# A helical minibinder on an LXG domain-containing protein

The binder covered a long, mostly helical surface of an LXG domain-containing protein from Lactobacillales. Leucines, methionines and alanines lined much of this surface, with arginines among them, and the binder's two helices lay across it.

Target sequence: MGLVYSSGDSSNLLSSLSSNLGTAKSTVNELKSGSQRLTAAVDGRTLSGAAYNAGKGLFSELILPTINRVTASMDGIQNDLVKYEGANKEISKEGYLNEDNLKLQIQLMKASKSALTASADTFKNLATVSPIPGLKDMLNHAQERLNRMANSMQDDIDKLQKKSKNYMISQIRRMDFLVIV

Starting binder: MNEEFFKEADEYLDDLKDLKEALKKYFKDVFGELDDEEAEKEAQEGIDIIFDSLVELIKLLVELVKLIFKIFS

All structures and effects on binding were computed, and none was tested experimentally. In each round, replacements were made in the best design so far, judged against it, and carried forward only if predicted to improve it.

## Round 1: Binder position 19

The interaction between the target and the leucine 19 to isoleucine variant was predicted to benefit. In the first helix, leucine had packed against target Met138 and Leu139, and isoleucine also reached Leu135. Binder Leu16 gained contact with target Phe123 as well, suggesting a subtle adjustment of nonpolar packing. This became the best design so far.

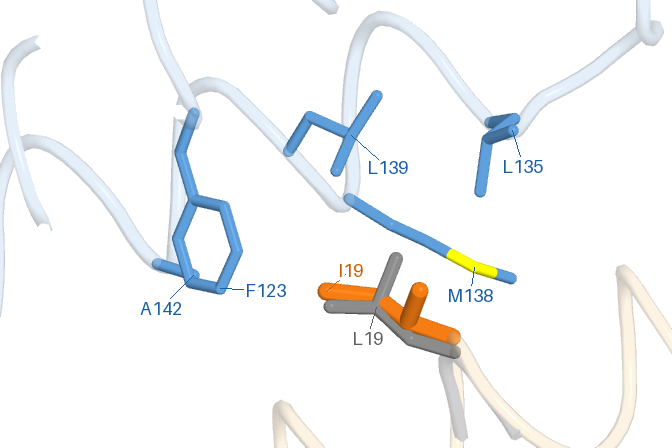
Leucine 19 to isoleucine near target Leu135, Met138 and Leu139, with the old side chain gray, the new one orange and target residues blue. Each close-up shows one of several predicted models, with close polar atoms joined by dashes; the discussion ignores those that don't recur across predictions.

## Round 2: Binder positions 12 and 65

Once tyrosine 12 to glutamine and valine 65 to alanine were introduced, the modeled interaction weakened. Glutamine formed hydrogen bonds with target Arg145 and the Ala142 backbone but lost tyrosine's contact with Phe123. Alanine gave up a marginal contact with target Met153. Lost nonpolar packing may have outweighed the new bonds, though neither replacement was tested alone.

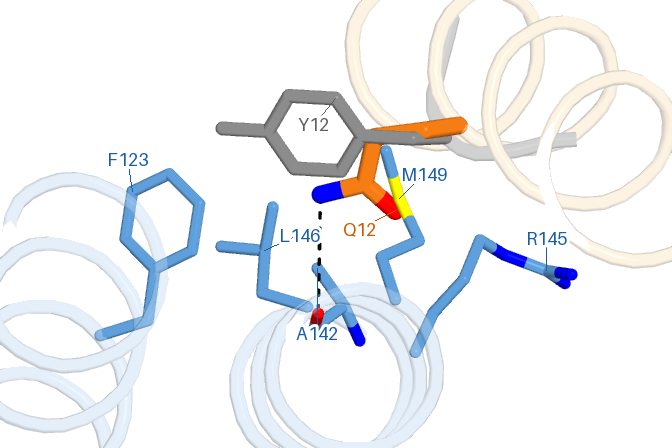
Tyrosine 12 to glutamine near target Phe123, Ala142, Arg145 and Leu146.

## Round 3: Binder position 19

With isoleucine 19 to alanine, predicted binding stayed about where it was. Alanine only grazed target Leu135 and Met138 and lost Leu139. Binder Asp15 gained contacts with target His141 and the Ala142 backbone, which may have compensated.

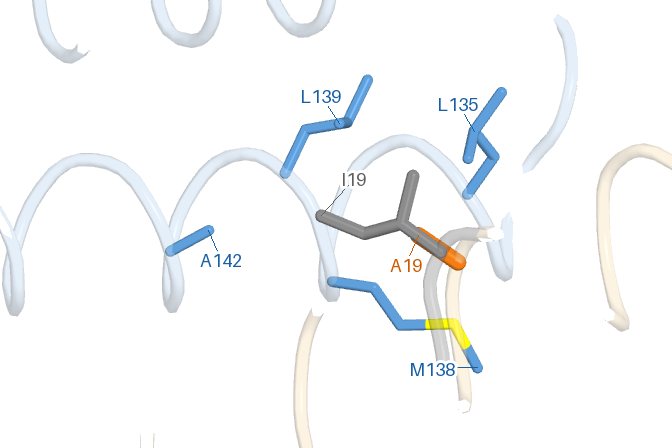
Isoleucine 19 to alanine near target Leu135, Met138 and Leu139.

## Round 4: Binder positions 45 and 71

The variant carrying glutamate 45 to tyrosine and isoleucine 71 to valine was predicted to bind about as well. In the second helix, tyrosine lay against target Arg37 without glutamate's salt bridge. Valine retained target Leu13, lost Leu14 and Leu17, and gained Tyr5.

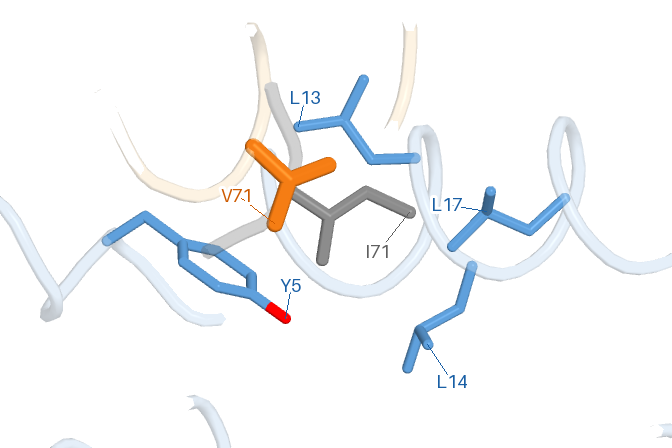
Isoleucine 71 to valine near target Tyr5, Leu13, Leu14 and Leu17.

## Round 5: Binder positions 42 and 64

Once glutamate 42 to leucine and leucine 64 to phenylalanine were introduced, the computed interaction strengthened. Leu42 rested on target Ala40 and Ala41, whereas glutamate had only brushed Arg37 and Ala41. Phe64 kept target Leu17 and Asn20 and extended to Leu21 and Leu108. Both plausibly suited their largely nonpolar surroundings, and the pair was carried forward.

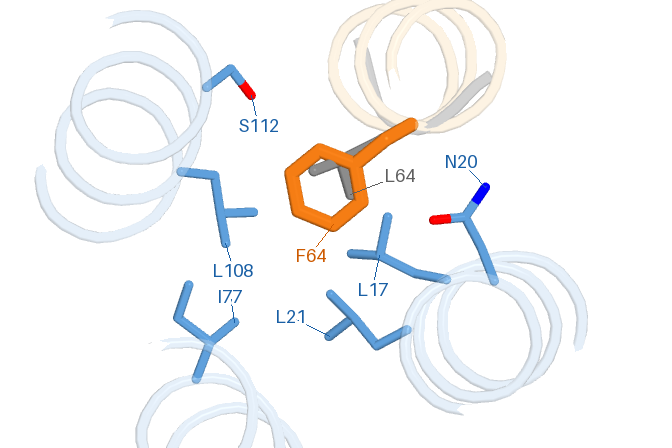
Leucine 64 to phenylalanine near target Leu17, Asn20, Leu21 and Leu108.

## Round 6: Binder positions 19 and 26

For isoleucine 19 to alanine with tyrosine 26 to tryptophan, predicted binding held roughly steady. Ala19 again made only faint contact. Tryptophan kept target Ile132 but lost Pro131 and Ala51, including tyrosine's hydrogen bond to the Ala51 backbone. The contacts did not explain why these losses were tolerated.

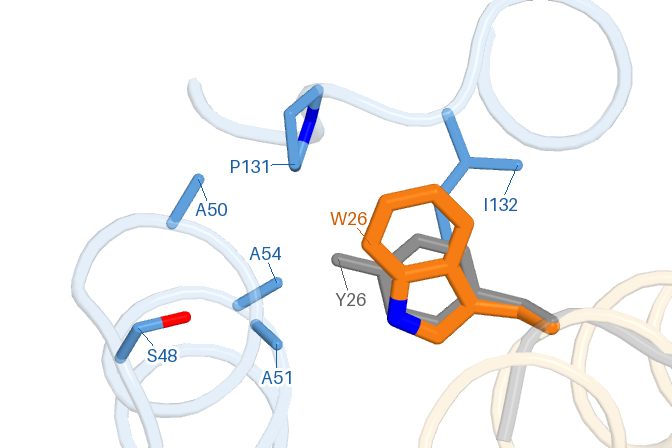
Tyrosine 26 to tryptophan near target Ala51, Pro131 and Ile132.

## Round 7: Binder position 49

The modeled interaction was essentially unaffected by isoleucine 49 to serine. Packing against target Gly34 and Arg37 gave way to a hydrogen bond with the target's Glu30 backbone, apparently an even exchange.

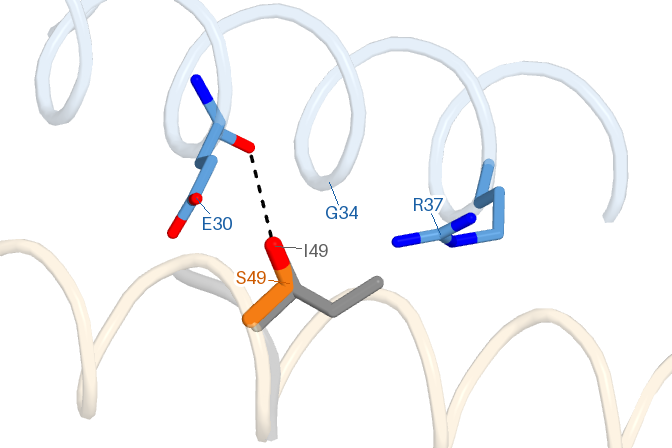
Isoleucine 49 to serine near target Glu30, Gly34 and Arg37.

## Round 8: Binder position 73

Once serine 73 to valine was introduced, the predicted interaction persisted much as before. This terminal residue traded a glancing contact with target Tyr5 for one with Val4, probably too peripheral to matter.

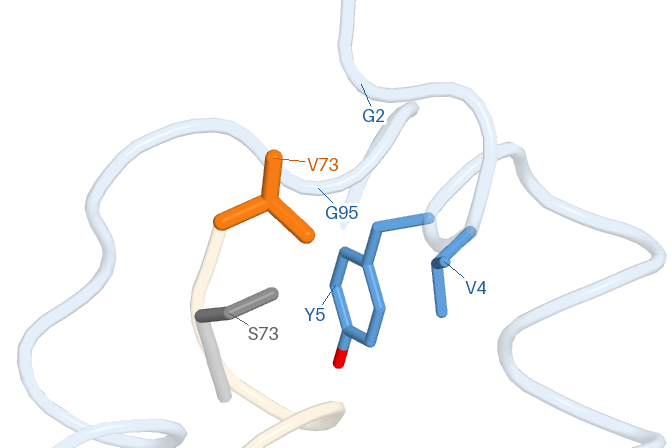
Serine 73 to valine near target Val4 and Tyr5.

## Round 9: Binder position 64

With phenylalanine 64 to leucine, predicted binding got worse. Leucine held only target Leu17, losing Asn20, Leu21 and Leu108. Because binder Leu42 remained, this reversal suggested that the ring's longer reach had contributed to the gain in round 5.

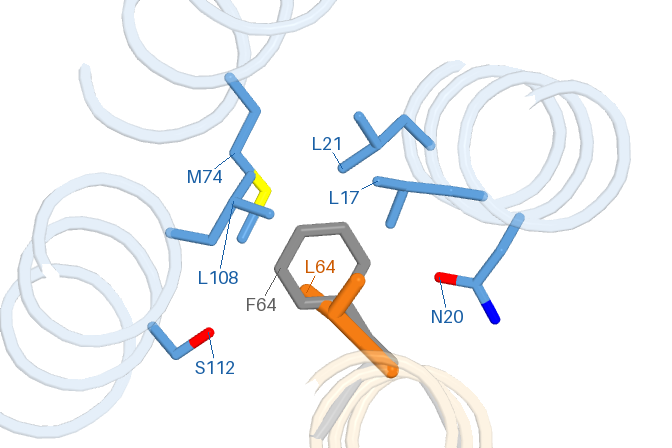
Phenylalanine 64 to leucine near target Leu17, Asn20, Leu21 and Leu108.

## Round 10: Binder positions 11 and 30

The variant with glutamate 11 to tyrosine and valine 30 to leucine showed little change in computed binding. Tyrosine stayed against target Arg145 without a salt bridge, while leucine exchanged valine's packing on target Ala51 for faint contacts with Leu47 and Ala51. That salt bridge appeared dispensable here.

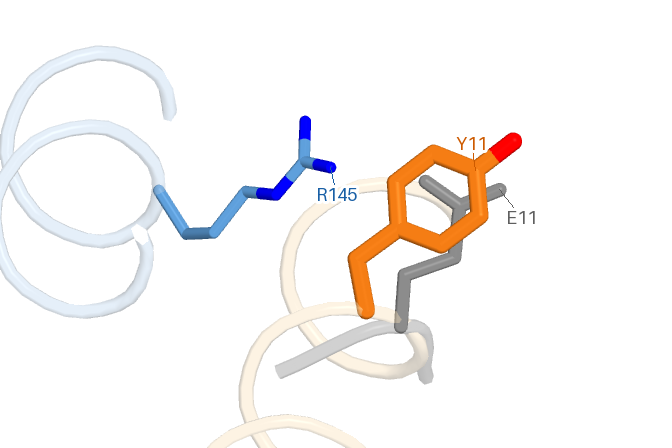
Glutamate 11 to tyrosine beside target Arg145.

## Round 11: Binder position 12

After tyrosine 12 to methionine, the modeled interaction remained about as strong. Methionine preserved contact with target Phe123, Ala142 and Leu146 and added Arg145. Unlike glutamine, this flexible nonpolar chain still reached Phe123, suggesting that a ring was unnecessary.

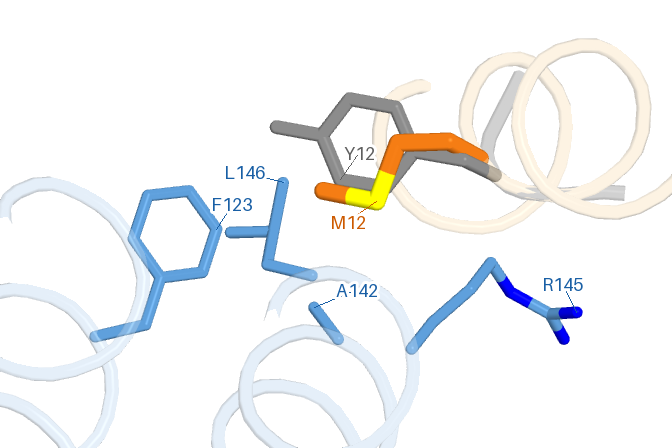
Tyrosine 12 to methionine near target Phe123, Ala142, Arg145 and Leu146.

## Round 12: Binder positions 30 and 51

With valine 30 to glutamate and phenylalanine 51 to tyrosine, predicted binding got far worse. Glutamate still touched target Ala51, and neither ring at binder position 51 made lasting target contact. Elsewhere, binder Phe64 lost target Leu108. Placing a charge or hydroxyl in nonpolar surroundings may have been costly, but the contacts did not settle the cause.

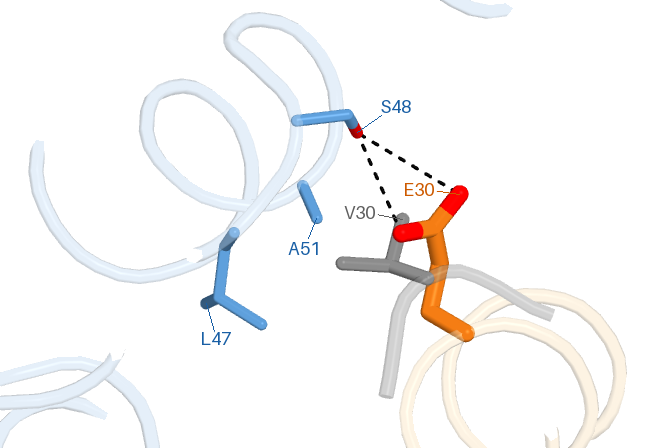
Valine 30 to glutamate near target Leu47, Ser48 and Ala51.

## Round 13: Binder position 51

The phenylalanine 51 to tryptophan variant was predicted to interact about equally well. The larger ring reached target Phe59 and Phe123, where phenylalanine had held no stable contact. Extra bulk was thus accommodated, although the added packing brought no evident benefit.

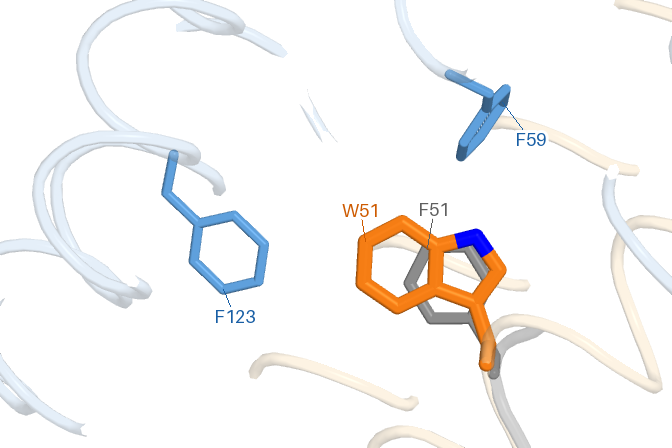
Phenylalanine 51 to tryptophan near target Phe59 and Phe123.

## Round 14: Binder positions 45 and 73

Once glutamate 45 to tryptophan and serine 73 to valine were introduced, the computed interaction was largely unaltered. Tryptophan, like tyrosine earlier, packed against target Arg37 in place of the salt bridge, as flat rings often do with arginine. Val73 again skimmed target Val4.

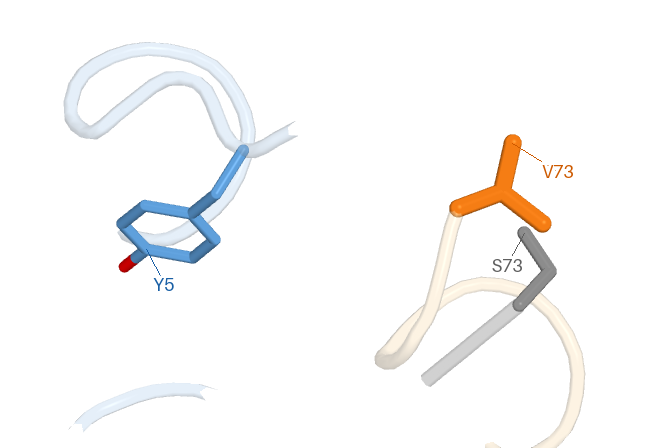
Serine 73 to valine near target Tyr5.

## Round 15: Binder position 19

For isoleucine 19 to leucine, predicted binding stayed near its previous level. Both touched target Leu135, Met138 and Leu139, although binder Leu16 lost target Phe123. The advantage of isoleucine in round 1 therefore seemed marginal or dependent on context.

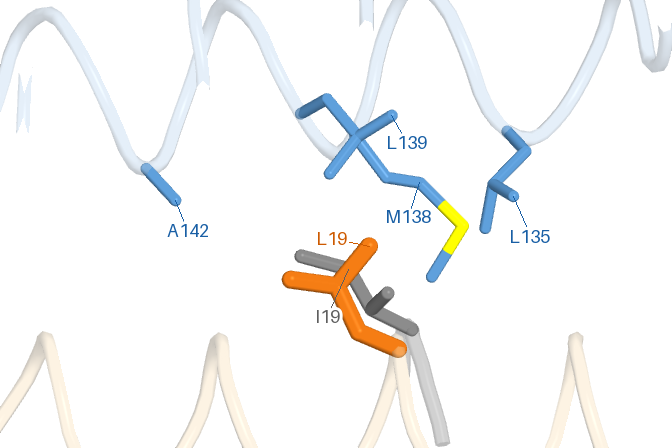
Isoleucine 19 to leucine near target Leu135, Met138 and Leu139.

## Round 16: Binder positions 11 and 50

The modeled interaction was little affected by glutamate 11 to aspartate with isoleucine 50 to valine. The shorter acid preserved the salt bridge to target Arg145. Valine lost target Leu31 and Leu38 but retained Gly34, Ser35 and Phe59, which apparently sufficed.

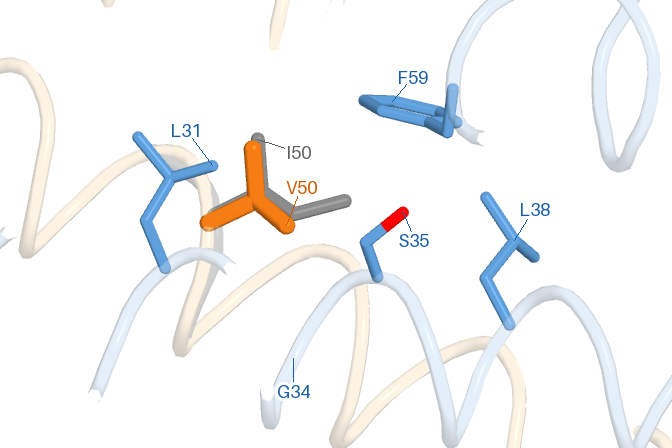
Isoleucine 50 to valine near target Leu31, Gly34, Ser35, Leu38 and Phe59.

## Round 17: Binder position 46

Once glycine 46 to valine was introduced, the predicted interaction weakened. Valine pressed against target Gly34, Arg37 and Leu38, which glycine had scarcely touched, while binder Phe27 lost target Leu38. The branched side chain probably crowded a close approach between helices.

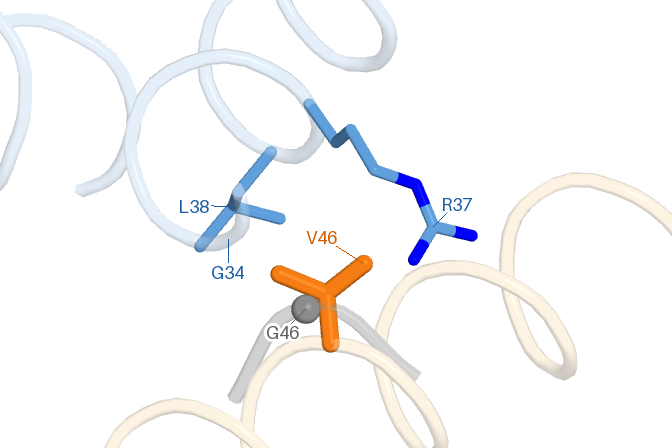
Glycine 46 to valine near target Gly34, Arg37 and Leu38.

## Round 18: Binder positions 15 and 64

With aspartate 15 to valine and phenylalanine 64 to leucine, predicted binding stayed about the same. Valine packed against target His141 and Ala142, surrendering a hydrogen bond to His141 and a salt bridge to Arg145. Leu64 again held only target Leu17. Since that reversal alone had been unfavorable, valine may have offset it, but it was never tested separately.

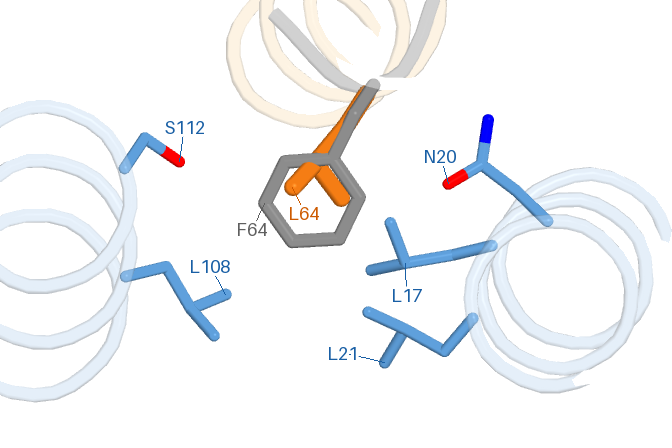
Phenylalanine 64 to leucine near target Leu17, Asn20, Leu21 and Leu108.

## What the predictions favored

The best design overall came from round 5, carried Ile19, Leu42 and Phe64, and was predicted to bind better than the starting design.

Final binder: MNEEFFKEADEYLDDLKDIKEALKKYFKDVFGELDDEEAEKLAQEGIDIIFDSLVELIKLLVEFVKLIFKIFS

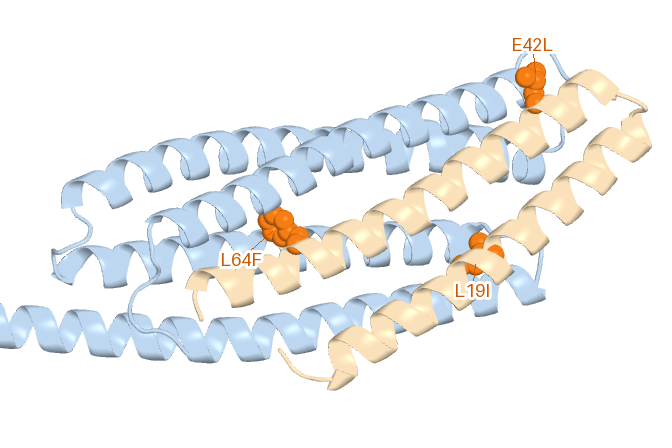
The final complex, with the target pale blue, the binder pale orange and side chains differing from the start as orange spheres.

The predictions favored broad nonpolar coverage. The best-supported preference was for phenylalanine over leucine at binder position 64, spanning target Leu17, Leu21 and Leu108, although round 18 showed it was not indispensable. Binder position 12 accepted tyrosine or methionine against target Phe123 and Leu146. Binder Phe5, Phe27, Leu57, Ile68 and Phe72 supplied further packing but were never varied, and the separate value of Leu42 remained unknown.

Binder position 19 tolerated aliphatic side chains of differing size, and positions 49 and 73 accepted polar or nonpolar residues. The salt bridges from binder positions 11 and 45 to target Arg145 and Arg37 appeared replaceable by aromatic packing.

The predictions favored keeping glycine at binder position 46, where branched bulk was unfavorable. They also argued against pairing Gln12 with Ala65 and, most strongly, Glu30 with Tyr51 in the binder, both combinations that brought more polar groups to largely nonpolar sites.